# Side-chain swaps in a nanobody against tRNA-intron lyase

The target is tRNA-intron lyase from Nitrososphaerota.

Target sequence: MVRDTSNSSSISLWLEWRVVEDMAEPYSKMIEAEFSNGIVKTVSNDLSREYLRKGFGVEEGEFIVYSPIEALYLVEMKKMIVRDHENKELRFNDLLTIFSKINQNIWKEYIVYRDLRKRNYVVKDGFSSELRFRIFDRGEFSEKPAKYLLAIVYEGRNAPIRKIVEWLEICKNMKKELVLAVVDRRNEVVYYTVKMVDLKP

Starting nanobody (numbered sequentially along the chain): QVQLQESGGGLVQPGGSLRLSCAASGSTSSIDYMGWYRQVPGKERELVATINRDGKTAFADSARGRFTISRGNAKNTVYLQMNNLKPEDTAVYYCWSMDLGEGDRDTWGQGTQVTVSS

Folding the sequences together gives this model.
């Protein structure tokens, strides 16, 4: 812990700085969440509300509930610690294993989510396993609706035209633009917009 | 705040019908969309049908042709008419609403069980 601010030894300052940085995110600066009955949640407080304003979680009564993808991201970024009902810490790989039993595609979905978050987009759950994410344009979260609905397509797999038409109709109904995220075999993501063109005579 | 209350779930035989109802209360003038999701145990919640302020609807493929979504006269109630039910329609059905003006604020009901079995 940071106790040695008294002396100006260069080695002491290096160790103190490194120790403080390693412990700069103690539990008091991390969201403390509980995993119970398939749900990751925390009490609403100043810290969790700060992240709520950044598009992490949804308020449910006195709690903030996180999607599996949000929990994975916050744990990987060292912004959240998750414990089960026995107070055992669930680390990133523990959570990934748990969530993959419900959703076999969770890792590929996480890759897309993380890529978008690193590009400073706010990303929320979409409307189905196929229309996986809603994406808010940069700087627009909580004031304007999400601009995009995103479907994930894996390289080497066909997406039937019928599914793309279904997705476009939902997007039109919801005033959103359809984005396809194509994930290649190296887990790199390329994004395409898809629009229906009205060709008039 | 918007509150959503579902009703109409139950046990039905294959080929049968059910009508689900959802009543919205609270700040209902802010609602842009209402609709239904369903969740099979061990799987994630998925959209079934939506209806917007103008009465335009959209459906997932699994519901198309068998399910109808409509609004009540007061516009704060939506109905899901489910016909020709199959065992794979067994799920908890959730009413859902969305307010676009609040950055896509979703609101969920508590869910109603639909079980299709002989």
């Amino acid at each position: 812990m940071v106790r040695d601010t008294s002396n100006s030894s260069s080695i002491s300052l290096w160790l103190e700085w490194r120790v403080v940085e390693d412990m700069a995110e103690p539990y008091s600066k991390m969201i403390e969440a509980e995993f119970s009955n398939g749900i990751v949640k925390t009490v609403s407080n100043d810290l969790s509300r700060e992240y709520l304003r950044k598009g992490f979680g949804v308020e449910e009564g006195e709690f903030i509930v996180y999607s599996p993808i949000e929990a994975l991201y916050l744990v990987e970024m060292k912004k959240m610690i998750v414990r089960d009902h026995e107070n055992k810490e669930l680390r990133f790989n523990d959570l990934l294993t748990i969530f993959s039993k419900i959703n076999q595609n969770i890792w590929k979905e996480y890759i897309v989510y993380r890529d978008l978050r690193k590009r400073n987009y706010v990303v929320k759950d979409g409307f189905s396993s196929e229309l996986r994410f809603r994406i808010f344009d940069r700087g627009e979260f909580s004031e304007k609706p999400a601009k995009y609905l995103l479907a994930i397509v894996y390289e080497g797999r066909n997406a039937p035209i019928r599914k793309i038409v279904e997705w476009l109709e939902i997007c039109k109904n919801m005033k959103k633009e359809l984005v396809l995220a194509v994930v290649d075999r190296r887990n790199e993501v390329v994004y395409y917009t898809v629009k229906m063109v009205d060709l008039k005579p | 705040q918007v509150q959503l209350q579902e009703s109409g779930g139950g046990l039905v035989q294959p080929g049968g019908s059910l009508r689900l109802s959802c009543a919205a209360s609270g700040s209902t003038s802010s609602i842009d969309y209402m609709g239904w999701y369903r969740q099979v145990p061990g799987k994630e919640r998925e959209l079934v049908a939506t209806i917007n302020r103008d009465g335009k609807t959209a459906f997932a493929d699994s519901a198309r042709g068998r399910f109808t979504i409509s609004r009540g006269n007061a516009k704060n109630t939506v109905y899901l008419q489910m016909n020709n039910l199959k065992p794979e329609d067994t799920a908890v059905y959730y009413c859902w609403s969305m307010d676009l003006g609040e950055g896509d604020r979703d609101t969920w009901g508590q869910g109603t069980q639909v079980t299709v079995s002989s």

All structures and changes in binding described here are computed predictions, and none has been measured.

## Round 1

What does Y33N+D54E, in CDR1 and CDR2, do to the starting nanobody?

Prediction: Predicted affinity rises, and this design becomes the parent. The smaller N33 keeps the tyrosine's hydrogen bond to the backbone of target N173 and its contact with M174. D54 has no lasting partner, whereas the longer E54 forms a salt bridge with target K175, as does binder D32. Pairing with that lysine may explain the gain, though neither swap is tested alone.

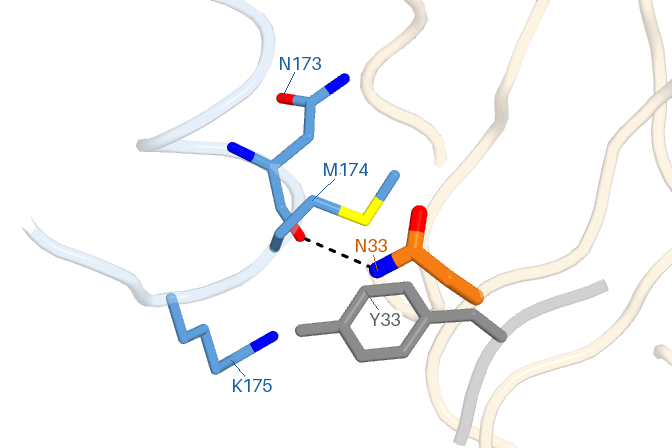
Y33N beside target N173, M174 and K175, with the old side chain gray, the new one orange and target residues blue. Only one of the repeated predictions is pictured each time, with dashes for its possible hydrogen bonds; some don't hold up in repeat predictions, and the text doesn't count them.

## Round 2

How does the parent respond to N33E+G103L, in CDR1 and CDR3?

Prediction: Predicted affinity falls sharply, and the parent stays. E33 still meets target M174 but loses the hydrogen bond to N173's backbone, plausibly because a carboxylate cannot donate one. L103 rests against target S142, where glycine only skims the loop. Both salt bridges to target K175 disappear. Either swap could be responsible.

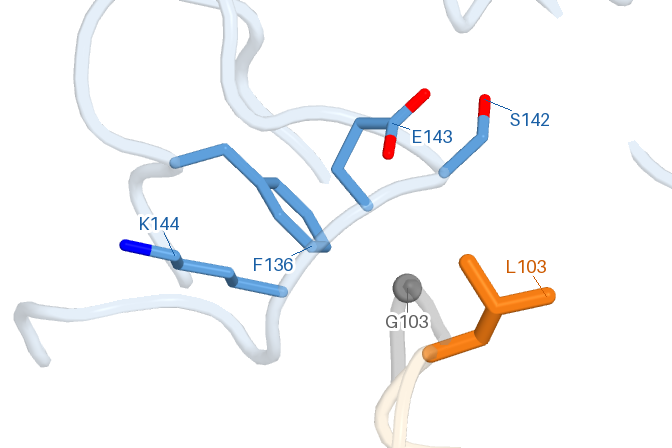
G103L with target F136, S142, E143 and K144.

## Round 3

What follows from T50A+D106N, in CDR2 and CDR3?

Prediction: Predicted binding is essentially unchanged, so the parent is kept. Alanine gives up most of T50's contact with target M174, and neutral N106 loses the salt bridge to target R134. Neither interaction seems essential, although new hydrogen bonds from binder N33 and E46 may compensate.

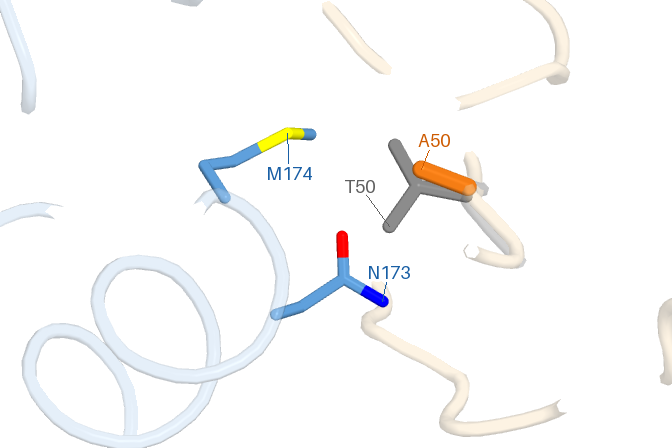
T50A with target N173 and M174.

## Round 4

What is the effect of T57S+F59P, both in CDR2?

Prediction: The pair is predicted to be harmless, but does not displace the parent. S57 loses the backbone hydrogen bond that T57 makes to target N173. Position 59 only grazes target E166 as either phenylalanine or proline, which suggests that the ring contributes little to the interface.

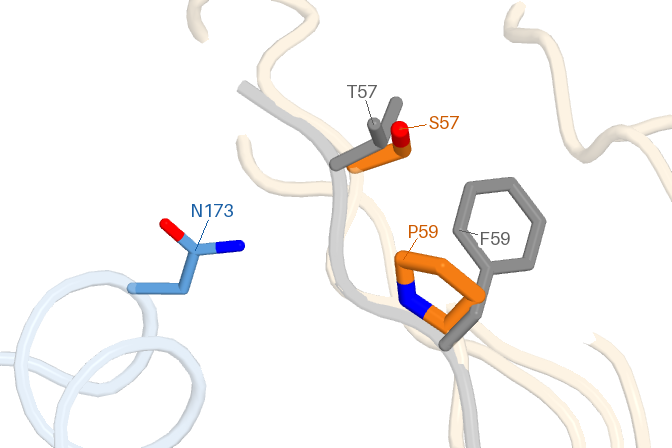
T57S+F59P with target N173.

## Round 5

How does N33F+L100Q, in CDR1 and CDR3, compare with the parent?

Prediction: Predicted binding stays about level, and the parent stands. F33 lies against target N173 and M174 but cannot make asparagine's hydrogen bond. Q100 retains leucine's contact with target P145 and adds a hydrogen bond to the backbone of M174. The salt bridges to target K175 go, so gains and losses may cancel.

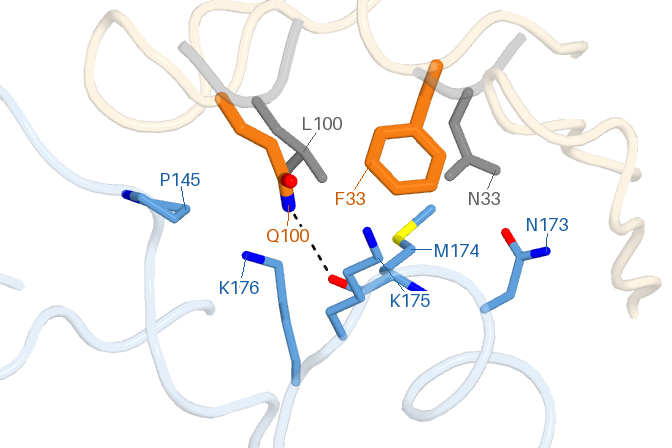
L100Q+N33F with target P145, N173, M174, K175 and K176.

## Round 6

What happens with N52L+G103Q, in CDR2 and CDR3?

Prediction: Predicted binding is reduced, and both swaps are dropped. L52 presses against target N173 and K175, where N52 only brushes N173, and Q103 reaches target S142. Meanwhile binder N33 loses contact with M174, and both K175 salt bridges break. Those bridges also vanish in round 5 without a net penalty, so their loss is an incomplete explanation.

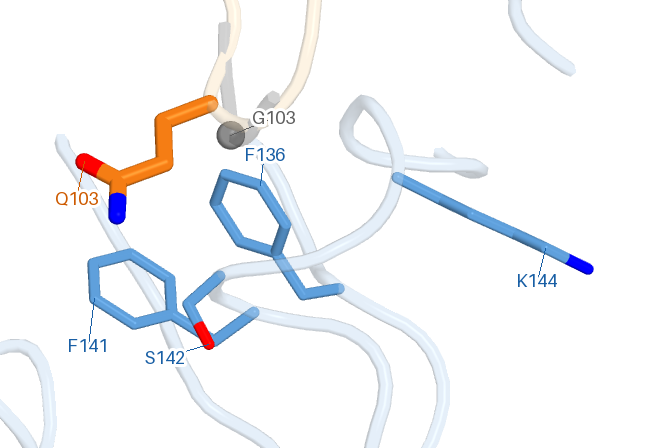
G103Q with target F136, F141, S142 and K144.

## Round 7

Where does K56F+D106L, in CDR2 and CDR3, leave the design?

Prediction: There is no clear change in predicted affinity, and the parent remains. F56 removes a positive charge from beside target K172, and its backbone hydrogen-bonds to N173. L106 forfeits the salt bridge with target R134. As in round 3, that bridge looks dispensable.

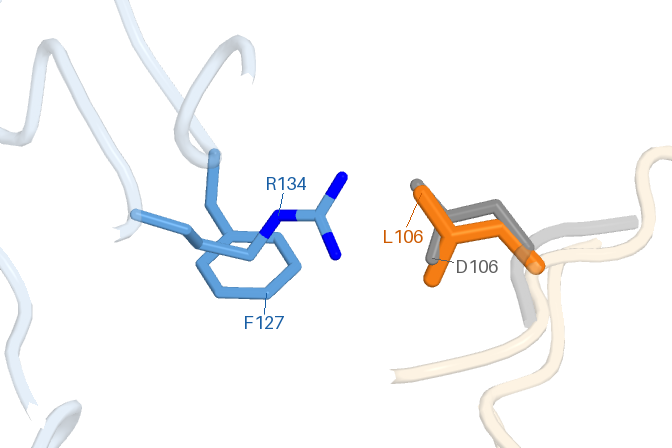
D106L with target F127 and R134.

## Round 8

What does T50F+D104L, in CDR2 and CDR3, do?

Prediction: The pair is predicted to be very harmful and is discarded. The variant has no reliable modelled placement on the target, so its contacts cannot be read. In the parent, T50 touches target M174, while D104 forms salt bridges with target R134 and K176 and a hydrogen bond to the backbone of A146. Leucine can supply none of these polar bonds, making it the likelier cause, though F50 may contribute.

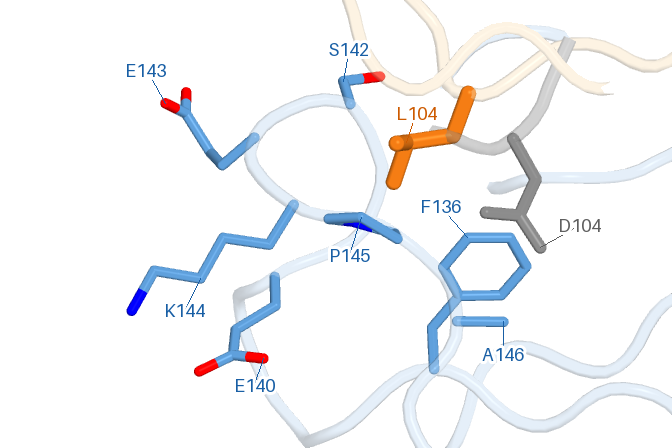
D104L with target F136, E140 and the loop from S142 to A146.

## Round 9

How does the design fare with M98L+L100M, both in CDR3?

Prediction: Predicted binding is improved, making this the new parent. M98 contacts target F127, M174 and K176, while L98 keeps only F127. M100 lies against target P145, just as leucine does. Both positions remain hydrophobic and may simply fit better, but the contacts do not explain the gain.

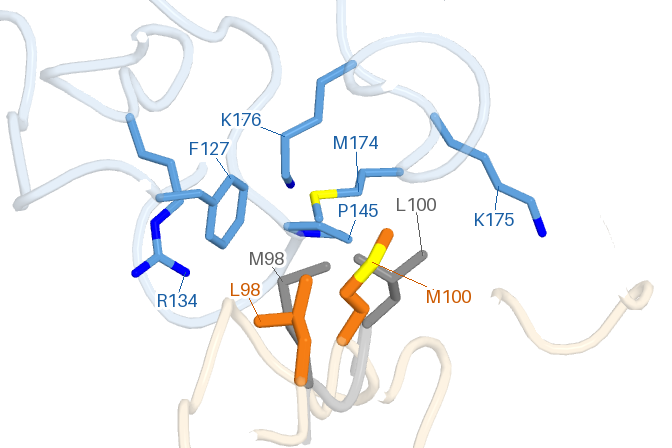
M98L+L100M with target F127, R134, P145, M174, K175 and K176.

## Round 10

What comes of L98F+G101Y, both in CDR3?

Prediction: Predicted affinity holds about steady, and the parent is retained. The larger F98 adds target M174 to leucine's contact with F127. Y101 finds no lasting partner, where glycine lightly touches target E143. There seems to be room for both rings, but no net benefit from them.

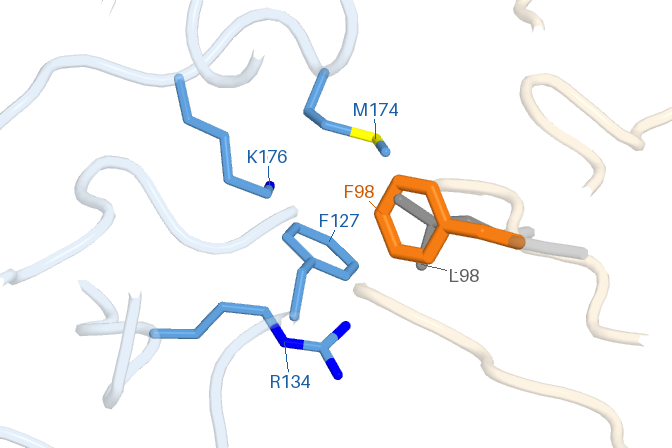
L98F with target F127, R134, M174 and K176.

## Round 11

What is the result of E54Q+D104R, in CDR2 and CDR3?

Prediction: Predicted affinity falls steeply, so the parent stays. No trustworthy bound arrangement emerges for the variant. By now E54 only grazes target K175, whereas D104 still bridges target R134 and K176. An arginine there would put a positive charge between two others. Together with round 8, this suggests that D104 anchors the interface.

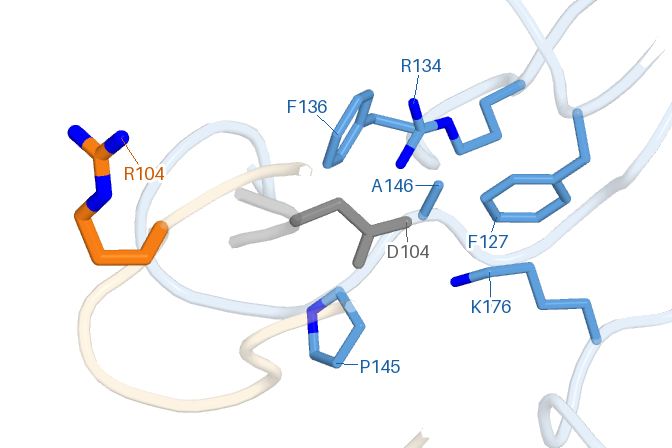
D104R laid onto the parent's pose, with target F127, R134, F136, P145, A146 and K176.

## Round 12

How does E54S+E102D, in CDR2 and CDR3, affect the parent?

Prediction: Predicted binding is effectively unchanged, and neither swap is adopted. Both shorter side chains lose faint contacts, position 54 with target K175 and position 102 with target S142 and E143. Since position 54 can evidently do without its charge here, D104R is the more probable cause of the drop in round 11.

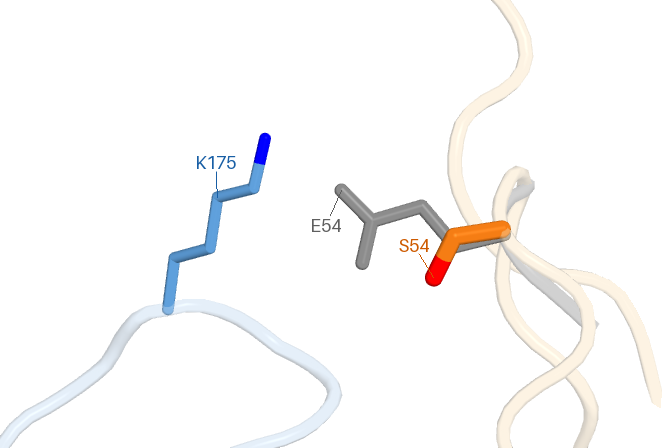
E54S with target K175.

## Round 13

What does K56R+D106T, in CDR2 and CDR3, bring?

Prediction: These swaps are predicted to be harmless, and the parent carries on. K56 only brushes target N173. R56 hydrogen-bonds to it through the backbone and lies against target K172, where like charges may offset the added contact. T106 gives up the salt bridge to target R134, again at no apparent cost.

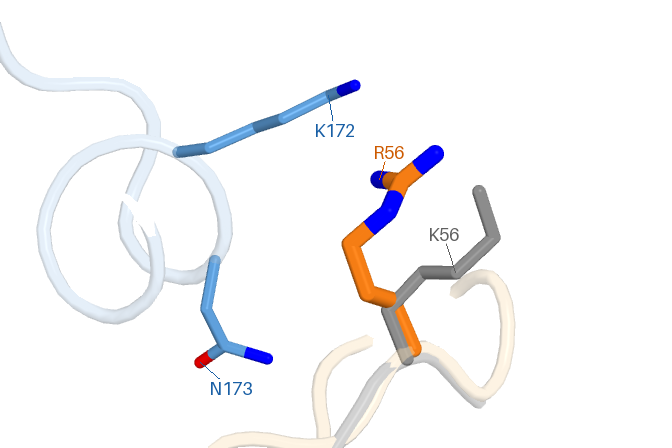
K56R with target K172 and N173.

## Round 14

How does G103Y+D106Y, both in CDR3, turn out?

Prediction: Predicted affinity hardly moves, leaving the parent in place. Unlike glycine, Y103 sits firmly against target S142, and its backbone hydrogen-bonds to R134. Y106 trades the R134 salt bridge for contact with target F127. A large residue at 103 can therefore be accommodated, at least alongside Y106.

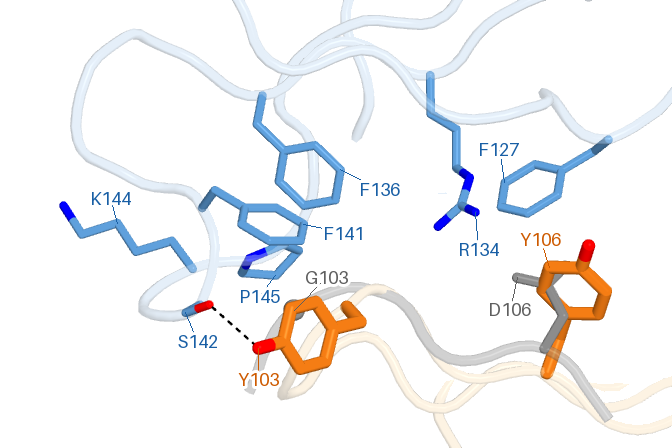
G103Y+D106Y with target F127, R134, F136, F141, S142, K144 and P145.

## Round 15

What is the outcome of N33P+N52Q, in CDR1 and CDR2?

Prediction: Predicted binding is about the same, so the parent is kept. P33 settles against target M174, which N33 only skims in this parent. Q52 preserves asparagine's hydrogen bond to the backbone of target N173 and adds one to that of K172. An amide appears to suit these backbone groups, though the extra reach brings no net gain.

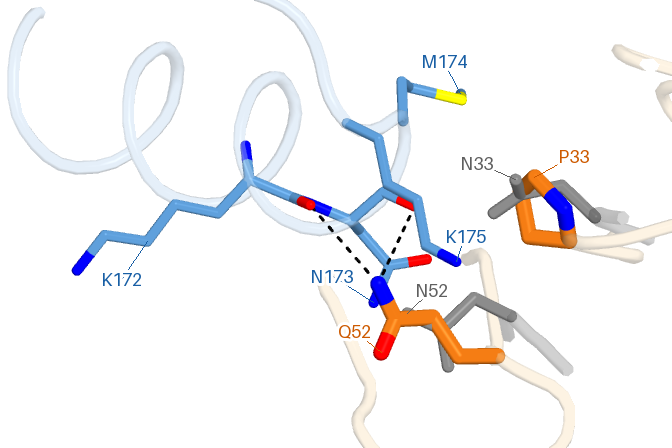
N52Q+N33P with target K172, N173, M174 and K175.

## Round 16

What happens under T50W+M100T, in CDR2 and CDR3?

Prediction: The pair is predicted to be harmless and is not carried forward. W50 covers target I170 as well as threonine's partner M174, while binder L47 loses its own contact with I170. T100 still meets target P145. Room for tryptophan at 50 argues that D104L, more than the bulk of F50, caused the drop in round 8.

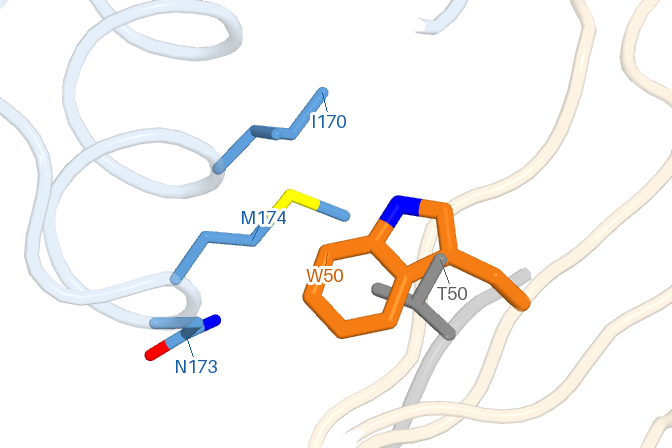
T50W with target I170, N173 and M174.

## Round 17

What does R53S+G101S, in CDR2 and CDR3, do to the parent?

Prediction: The pair is predicted to be helpful and gives a new parent. Position 53 has no lasting target contact before or after, and position 101 only grazes target E143 either way. Elsewhere, binder L47 gains a backbone-to-backbone hydrogen bond with target F127 and contact with M174, while binder Y37 and L98 each lose an interaction with F127. The effect seems indirect, and the swapped residues' own contacts do not account for it.

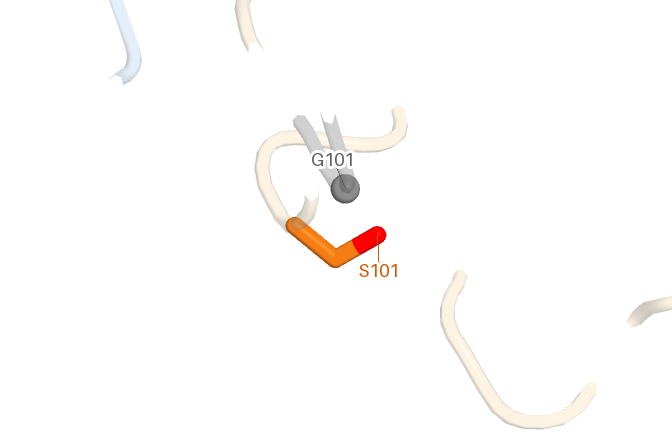
G101S, with no target residue close enough to be drawn.

## Round 18

How does N33I+G103M, in CDR1 and CDR3, compare with the parent?

Prediction: Predicted affinity falls, and the parent stands. I33 exchanges a hydrogen bond with target N173 for contact with M174. M103 reaches target F141 and S142, and its backbone hydrogen-bonds to R134. However, binder E46 loses its hold on target S128 and S129, and L47 loses its backbone bond to F127. The framework may be shifted, though neither swap can be singled out.

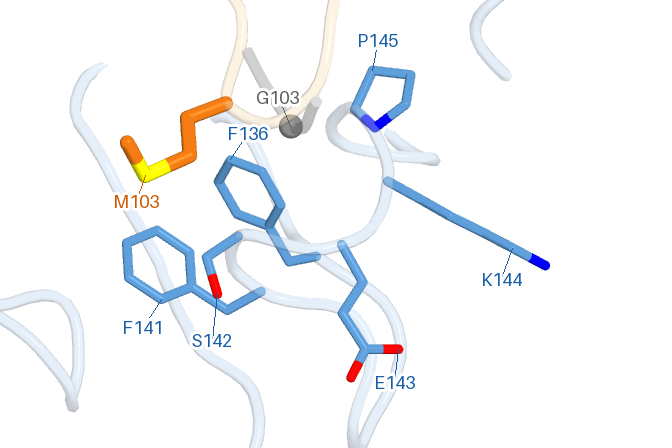
G103M with target F136 and the stretch from F141 to P145.

## The final design

The best design is the parent from round 17, carrying Y33N+R53S+D54E+M98L+L100M+G101S. Its predicted binding is greatly improved over the start, and its interface is modelled with confidence.

Final sequence: QVQLQESGGGLVQPGGSLRLSCAASGSTSSIDNMGWYRQVPGKERELVATINSEGKTAFADSARGRFTISRGNAKNTVYLQMNNLKPEDTAVYYCWSLDMSEGDRDTWGQGTQVTVSS

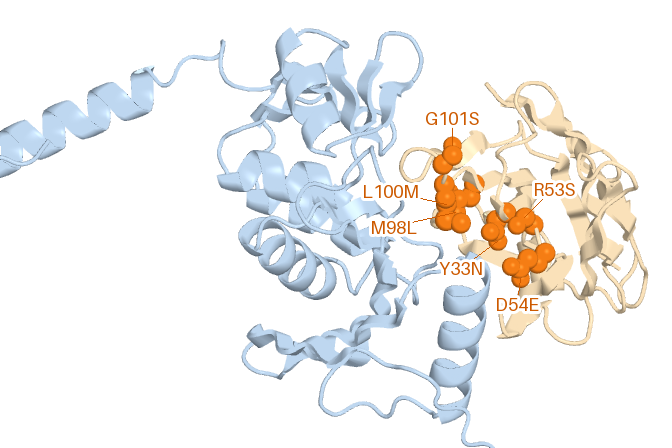
The whole final complex, with the target pale blue, the binder pale orange and the side chains that differ from the start as orange spheres.

## What this target wants

Above all, the predictions favor keeping aspartate at binder position 104, between target R134 and K176 and hydrogen-bonded to the backbone of A146. Both designs that replace it, with a hydrophobic or a positive residue, suffer large predicted losses. The salt bridge from binder D106 appears optional.

The modelled hydrophobic core consists of binder Y37, L47 and W96 against target F127, with L47 and W96 also meeting M174. Around it, binder E46 hydrogen-bonds to target S129, D61 pairs with R162, and R64 with E169. None of these binder positions is varied, so the case for keeping them rests on contacts alone.

Target N173 is met by the amides of binder N33 and N52 and the backbone of K56. The predictions favor keeping those amides, although designs with F33, P33 or Q52 hold level. Leucine at 98 with methionine at 100 is favored, as are serines at 53 and 101, each only as a pair. Positions 50, 54 and 56 accept varied side chains.

Glycine is the safest choice at 103: designs with leucine, glutamine or methionine there lose predicted affinity, always alongside another swap, and tyrosine only breaks even. The predictions give no reason to add bulk merely to touch more of the target, and good reason to avoid disturbing the charge pairing at 104.